A nanobody against Fusobacterium coproporphyrinogen III oxidase

Target sequence, possibly a single domain of the protein: MLIHCFKILGEKNEIYIEDNIILYIRETLKWIDTYNDEKLLQLNKGINYYGITYLDAKGIIHLKKILLGWKKLFQKAPSYFRLTGLFCFNINKREKIPYLKQELLSQLDSLINLCETAIKQNKIIYHGGI

Starting nanobody (VHH), 126 residues: QVQLVESGGGLVQPGGSLRLSCAASGSISRINSRGWYRQAPGKQRELVAHISSRGYTYYADSVKGRFTISRDNAKNTVYLQMNSLKPEDTAVYYCNEHPGSSIPEDPAYASKYGSWGQGTQVTVSS

Backbone model:
């Protein structure tokens, strides 16, 4: 199973978000101004799916707001529901990925909490793609 | 590679209890879920219980209130407490390790991304 890792730059503690969740919200992540490099010189939009992304304070605040929006929407879901996943050529349709709502909310909360900590400390968030 | 070893199966009378265990070893994913499936003769393998790495659980309707799944992450072991056993619970029980936290309802999906134990027989008979 593919995962994305996030951490505060310079710290060892990592949190993980499953790729299926990142893919589901991906279009809204493209709204965020981000950077391709640690020195924040190469501006980009959204996360680098196959690579590394850096977020400054402004980007982290924007990410937190987007995640809070998704959390509010997912809180309305049934306790058990399916996310639409990647297209599967061998069956010519998209995967339907069943999740417990609380598990999905818990992963979103872990990233929201990381954003809050980084904002308070005025630090950069590192994202490692798949 | 993840290796799974089930134990705790056996013969029990209706109304009795059994506790299944499944120890995992090898390269276990950082986010993983565990599940118990069962297969009765002539039937398809079916999901019985699931537990996420964060401890959220799911049960098939046929076992709700009677079975409890739990995990001990320090021992990489998952348990299935089976109470009020009925003859229709007779089956080979398989544990599964699945990378990620989704619920692999379809055993084919569980096989594609996860690992299975060899199974343990549970027989409920008077």
């Amino acid at each position: 199973m593919l995962i994305h890792c996030f951490k505060i730059l310079g710290e060892k503690n990592e949190i993980y978000i499953e790729d299926n969740i990142i893919l589901y919200i991906r279009e809204t992540l493209k709204w965020i101004d981000t950077y391709n490099d640690e020195k924040l010189l190469q501006l980009n939009k959204g996360i680098n799916y196959y690579g590394i992304t850096y977020l400054d304070a402004k980007g982290i605040i924007h990410l937190k707001k987007i995640l809070l929006g998704w959390k509010k929407l997912f809180q309305k879901a049934p306790s058990y529901f399916r996310l639409t996943g990647l297209f599967c050529f061998n069956i010519n349709k998209r995967e339907k990925i069943p999740y417990l709502k609380q598990e999905l909310l818990s992963q979103l909360d872990s990233l929201i909490n990381l954003c809050e900590t980084a904002i308070k400390q005025n630090k950069i968030i590192y994202h490692g793609g798949i | 590679q993840v290796q799974l070893v089930e134990s705790g199966g056996g013969l029990v009378q209706p109304g009795g209890s059994l506790r299944l265990s499944c120890a995992a070893s090898g390269s276990i994913s950082r986010i993983n879920s565990r599940g118990w499936y069962r297969q009765a003769p002539g039937k398809q393998r079916e999901l019985v219980a699931h537990i996420s790495s964060r401890g959220y659980t799911y049960y098939a309707d046929s076992v709700k209130g009677r079975f409890t799944i739990s995990r001990d992450n320090a021992k990489n072991t998952v348990y299935l407490q089976m109470n009020s056993l009925k003859p229709e619970d007779t089956a080979v029980y398989y544990c599964n390790e699945h990378p990620g936290s989704s619920i692999p309802e379809d055993p084919a999906y569980a096989s594609k991304y996860g690992s299975w134990g060899q199974g343990t027989q549970v027989t409920v008979s008077s």

The site on the target combines a helical face, which includes Gln102, Glu103, Ser106 and Gln107, with strand residues such as Ile3, Tyr16, Glu18, Tyr80 and the stretch from Ile97 to Leu100. All three CDR loops of the binder reach it. Numbering runs sequentially along each chain and follows no antibody scheme.

Every structure and outcome here is computed, and none comes from a binding measurement. Each step makes replacements in the baseline, the best binder so far, and is compared with it.

Step 1 is Tyr56→Phe + Ile103→Val. In CDR2, Tyr56 lies against target Gln102 and Glu103. In CDR3, Ile103 rests on target Tyr80 and Leu100 and shares a backbone hydrogen bond with target Pro98. When the pair is modeled, the complex is stabilized, and this becomes the baseline. Both positions keep those contacts, while Phe56 adds target Ser106 and the Val103 backbone bonds to Tyr80. Slightly smaller side chains may seat the loops better, but neither replacement can be credited separately.

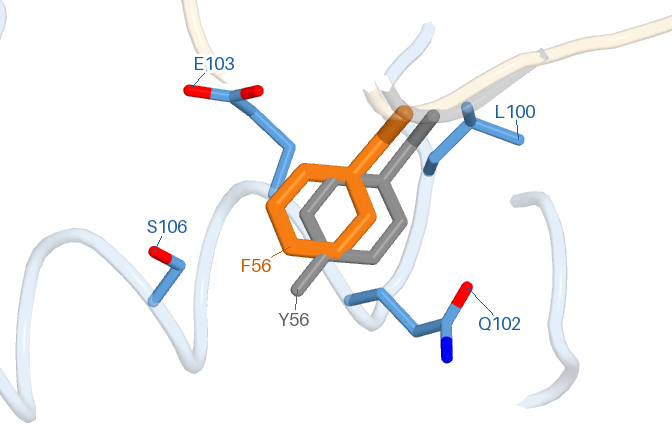
Tyr56→Phe beside target Leu100, Gln102, Glu103 and Ser106, with the old side chain gray, the new one orange and target residues blue. Dashes in these pictures mark polar contacts in a single prediction; the text counts only contacts that most of the models share.

Step 2 is Ser52→Met, at a CDR2 serine that hydrogen-bonds to target Glu103. As a result, predicted affinity decreases sharply, and the baseline stays. The binder can no longer be placed reliably. Methionine cannot donate that hydrogen bond and probably needs more room than the spot offers.

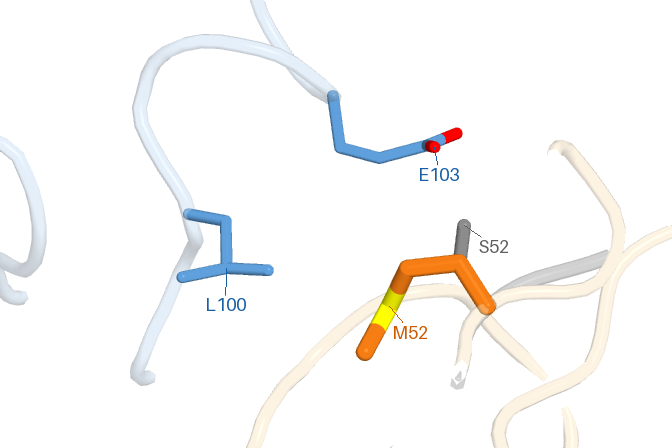
Ser52→Met with target Leu100 and Glu103.

Step 3 is Pro99→Met + Tyr113→Val, both in CDR3. Pro99 touches target Met1, and Tyr113 hydrogen-bonds to target Glu95. Predicted binding strength seems about level with the baseline, so neither is kept. Met99 still reaches Met1, whereas Val113 has no lasting partner. The bond to Glu95 looks dispensable, unless the two changes offset each other.

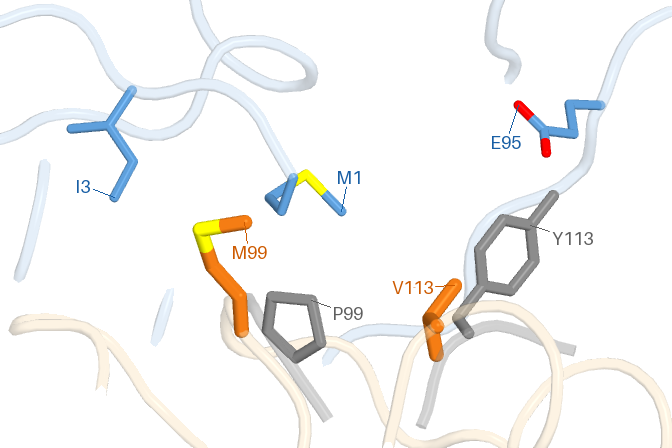
Pro99→Met + Tyr113→Val with target Met1, Ile3 and Glu95.

Step 4 is Pro99→Leu, at the same proline beside target Met1. Adding it is expected to make binding weaker, and it is dropped. Leu99 makes no consistent contact, and binder Ser101 and Ser102 shift their contacts around target Pro98 and Tyr99. Branched leucine may fit against Met1 less easily than compact proline or flexible methionine.

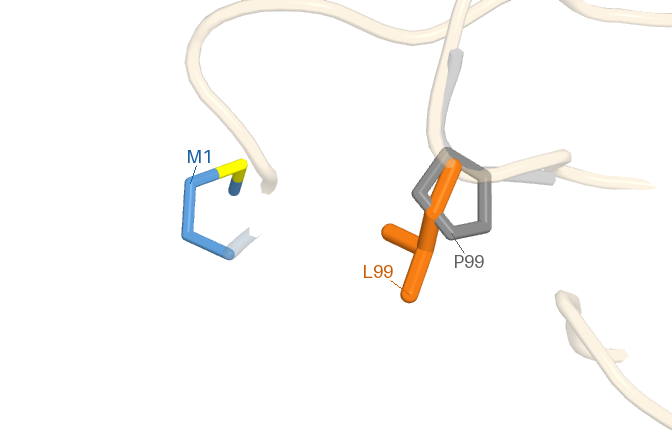
Pro99→Leu with target Met1.

Step 5 is Phe56→Met + Ser102→Gln. Phe56 covers target Gln102, Glu103 and Ser106, and Ser102 in CDR3 touches target Pro98. As I read the prediction, the pair is a non-event for binding, and the baseline stands. Met56 holds Gln102 and Glu103 but loses Ser106, while the new glutamine extends to target Ile97. A large nonpolar side chain may suffice at position 56, though the pairing clouds this.

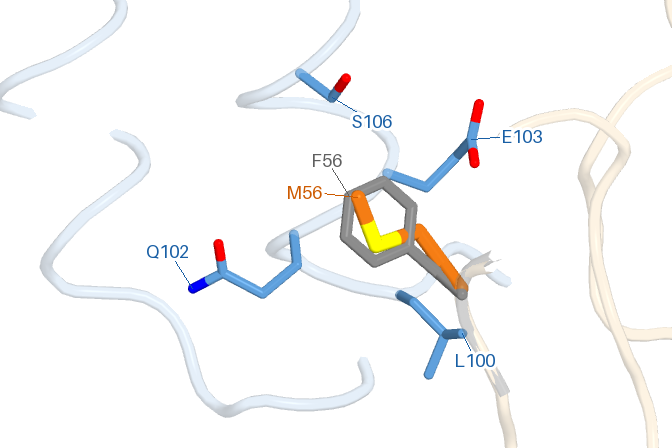
Phe56→Met with target Leu100, Gln102, Glu103 and Ser106.

Step 6 is Phe56→Tyr + Gly100→Trp. Phe56 sits on the target helix, and Gly100 in CDR3 only grazes target Met1 and Glu18. In the model, the complex is strongly destabilized, and both are discarded. No dependable binding arrangement emerges. The starting design accommodated Tyr56, so I suspect tryptophan crowds the loop or prevents a bend that glycine allows, but this step does not isolate it.

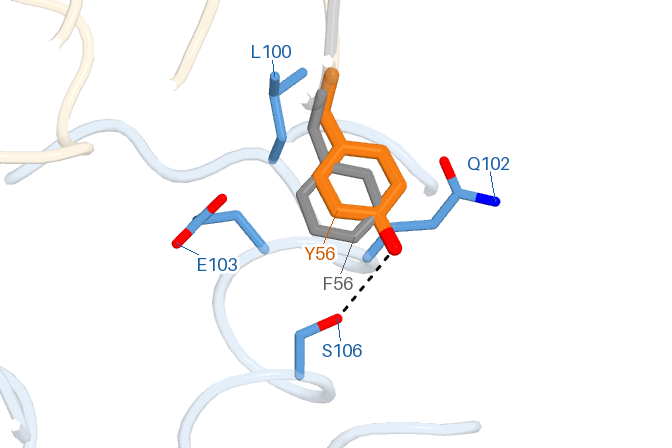
Phe56→Tyr with target Leu100, Gln102, Glu103 and Ser106.

Step 7 is Arg54→Ser. This CDR2 arginine forms a salt bridge with target Glu103 and leans on target Gln107. Predicted affinity holds, and the arginine stays. Ser54 hydrogen-bonds to Glu103 instead, which suggests that a positive charge is optional here.

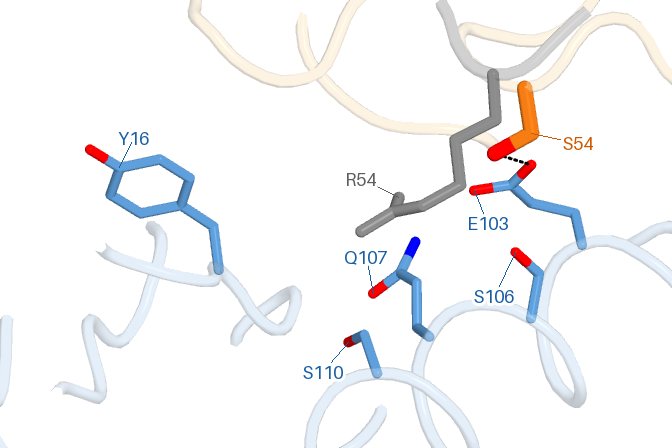
Arg54→Ser with target Tyr16, Glu103, Ser106, Gln107 and Ser110.

Step 8 is Arg54→Leu, at the same partner of target Glu103 and Gln107. Computed binding strength seems on a par with the baseline, which is retained. Leu54 makes only nonpolar contact with Glu103. Since serine and leucine both serve, the salt bridge probably adds little, as is common when water competes for the charges.

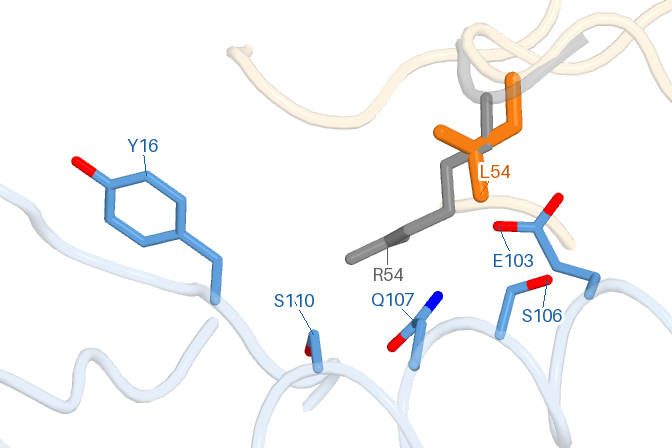
Arg54→Leu with target Tyr16, Glu103, Ser106, Gln107 and Ser110.

Step 9 is Ser52→Met + Ser102→Thr. The old serines meet target Glu103 and Pro98, respectively. The pair is predicted to make binding much weaker and is set aside. The model finds no trustworthy placement. Met52 did the same alone in step 2, so this says little about threonine.

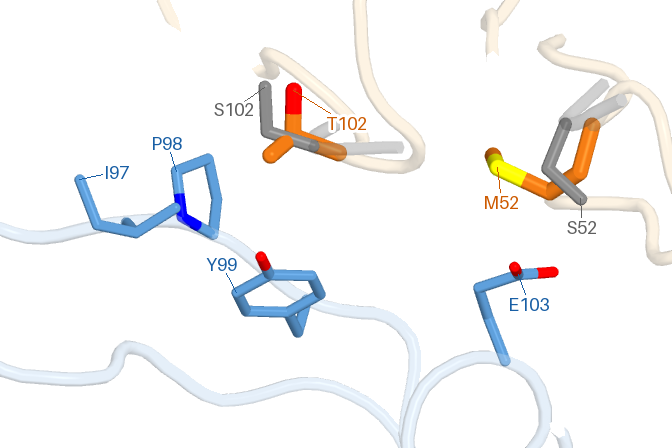
Ser52→Met + Ser102→Thr with target Ile97, Pro98, Tyr99 and Glu103.

Step 10 is Phe56→Ser, at the ring lying across target Gln102, Glu103 and Ser106. The way I see it, this is a large predicted loss for binding, and Phe56 remains. The binder's position becomes uncertain. Tyrosine, phenylalanine and methionine can each cover the carbon-rich parts of these polar helix residues, and serine is presumably too small to do so.

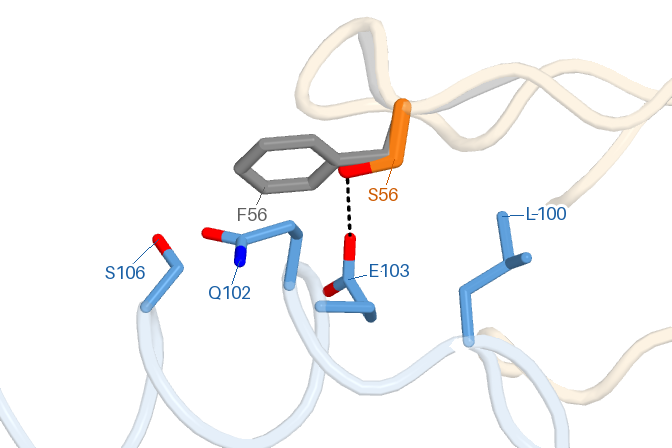
Phe56→Ser with target Leu100, Gln102, Glu103 and Ser106.

Step 11 is Tyr113→His, at the hydrogen-bond donor to target Glu95. The modeled complex is essentially unaffected, so the baseline is unchanged. His113 only brushes Glu95. Together with step 3, this suggests that the bond contributes little.

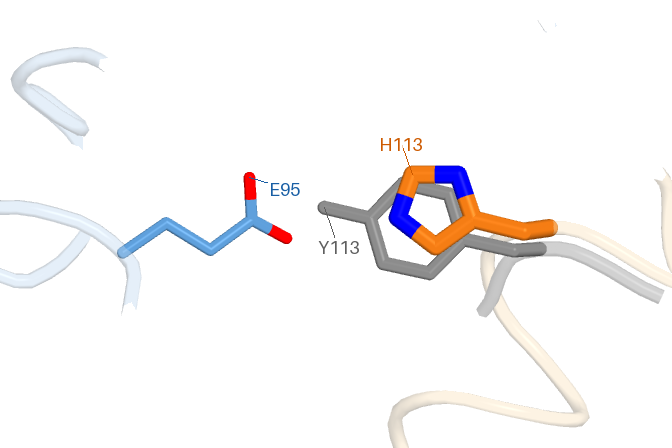
Tyr113→His with target Glu95.

Step 12 is Ser102→Ala, at the serine touching target Pro98. Predicted affinity increases, and Ala102 joins the baseline. The alanine just skims target Ile97, Pro98 and Tyr99, while binder Arg54 settles against target Glu103 and Ser106. Those arginine contacts also appeared in step 11 without benefit, so the contacts leave the gain unexplained. Shedding a hydroxyl beside a largely nonpolar strand may help.

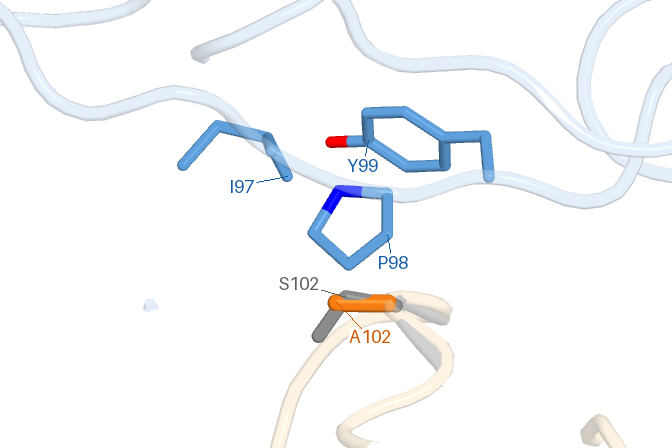
Ser102→Ala with target Ile97, Pro98 and Tyr99.

Step 13 is Ile31→Thr. This CDR1 isoleucine spans target Ile3, Tyr16 and Glu18. Binding strength in the model seems level with the baseline, and Ile31 stays. Thr31 keeps only Tyr16, and binder Arg30 trades its hydrogen bond to Tyr16 for a salt bridge with target Glu14. That rearrangement may compensate for the smaller contact surface.

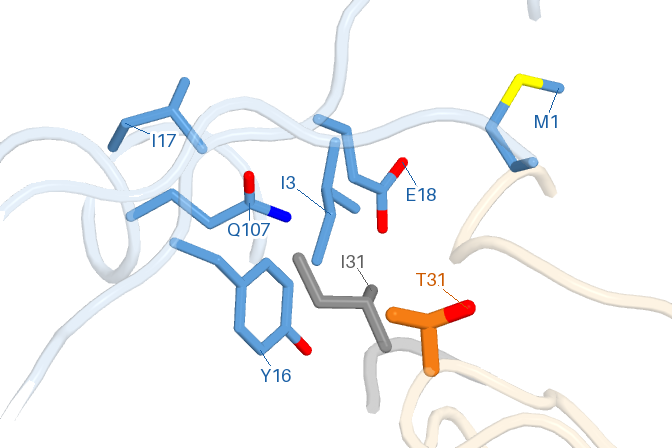
Ile31→Thr with target Met1, Ile3, Tyr16, Ile17, Glu18 and Gln107.

Step 14 is Ser101→Leu. This CDR3 serine hydrogen-bonds to target Glu18 and Gln107, bonds to Glu18 through its backbone too, and nestles against target Tyr99 and Glu103. Leucine is expected to make binding far weaker and is not kept. No convincing complex forms in the model. A bulky nonpolar group likely overfills this polar pocket and deprives its residues of a hydrogen-bond partner.

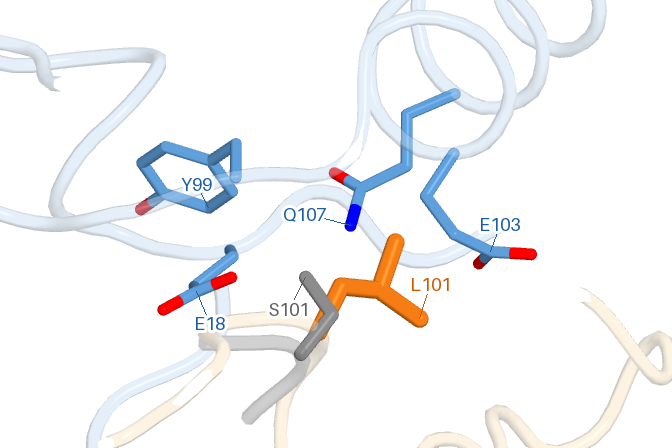
Ser101→Leu with target Glu18, Tyr99, Glu103 and Gln107.

Step 15 is Tyr58→Ile, at a CDR2 ring resting on target Leu100. I read this as a predicted loss for binding, and the tyrosine stays. Ile58 makes no persistent contact with the target. Being hydrophobic is apparently not enough, and the ring's reach seems to matter.

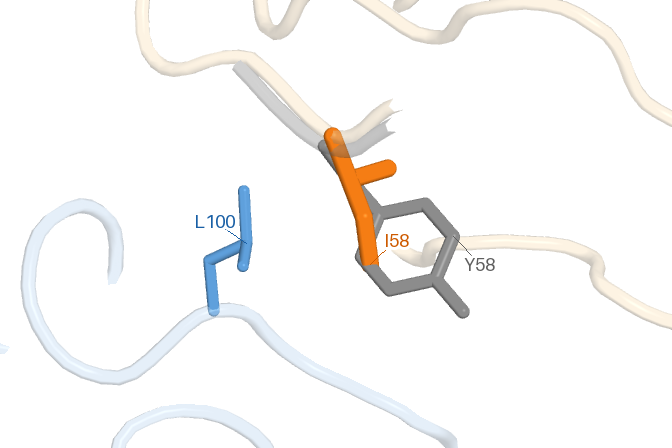
Tyr58→Ile with target Leu100.

Step 16 is Ser101→Lys, again at the serine bonded to target Glu18 and Gln107. When it is modeled, the complex is severely destabilized, and the baseline stands. The binder has no well-defined position. Lysine might seem suited to the nearby target Glu18 and Glu103, but its failure alongside leucine suggests that small size counts for more than complementary charge.

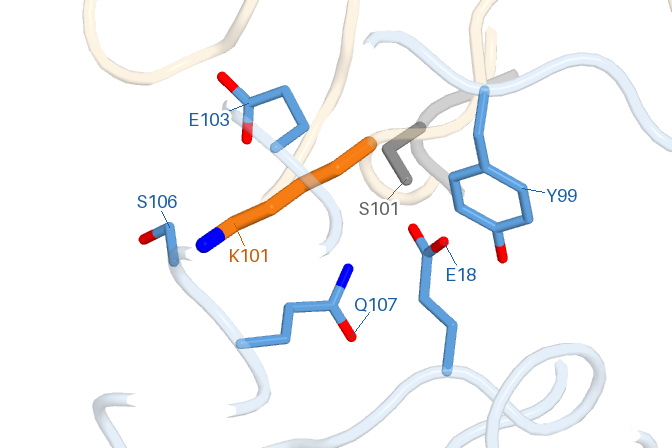
Ser101→Lys with target Glu18, Tyr99, Glu103, Ser106 and Gln107.

Step 17 is Ser52→Pro, at the serine bonded to target Glu103. Computed affinity falls steeply, so Ser52 is retained. Pro52 hardly meets Glu103, binder Phe56 loses its contact with that glutamate, and binder Arg54 leaves target Ser106. Like methionine, proline lacks the hydroxyl, and its rigid ring may also distort CDR2.

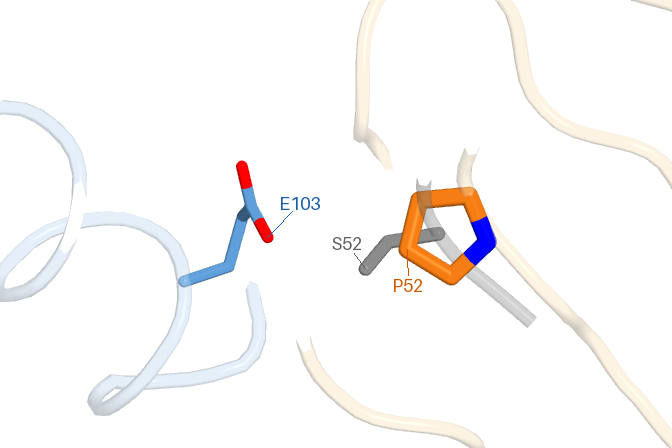
Ser52→Pro with target Glu103.

Step 18 is Glu105→Gln. This CDR3 glutamate lies against target Tyr80, and its starting salt bridge to target Arg82 is absent from the current baseline. Predicted binding strength seems higher than for the baseline, and Gln105 is kept. It touches the same tyrosine, so the contacts do not explain the gain. A neutral amide may be cheaper to shield from water than an unpaired charge.

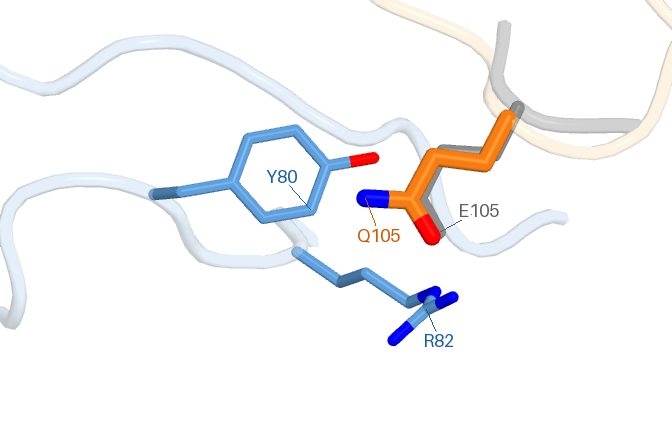
Glu105→Gln with target Tyr80 and Arg82.

The best design overall carries Tyr56→Phe + Ser102→Ala + Ile103→Val + Glu105→Gln. It is predicted to bind far better than the start, though confidence in its modeled interface is moderate.

Final sequence: QVQLVESGGGLVQPGGSLRLSCAASGSISRINSRGWYRQAPGKQRELVAHISSRGFTYYADSVKGRFTISRDNAKNTVYLQMNSLKPEDTAVYYCNEHPGSAVPQDPAYASKYGSWGQGTQVTVSS

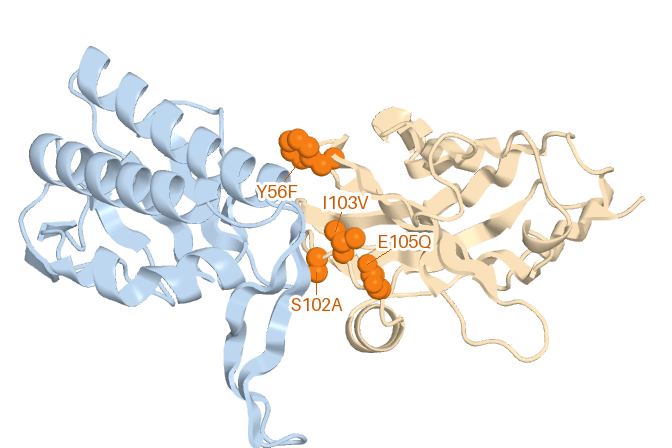
The whole final complex, with the target pale blue, the binder pale orange and side chains that differ from the start as orange spheres.

Against this target, the predictions favor small hydroxyl side chains at two binder positions: Ser52 facing target Glu103, and Ser101 between target Glu18 and Gln107. They also favor a large, mostly nonpolar residue at position 56 over the target helix, with phenylalanine in the best design, and a tyrosine at 58 that reaches target Leu100. In CDR3, the preferred combination is proline at 99, a small alanine at 102, valine at 103 with backbone bonds to target Tyr80 and Pro98, and neutral glutamine at 105. Binder positions 31, 54 and 113 tolerate the replacements tried. The models argue against bulk at 101, methionine or proline at 52, a small residue at 56, isoleucine at 58, leucine at 99 and, less certainly, tryptophan at 100.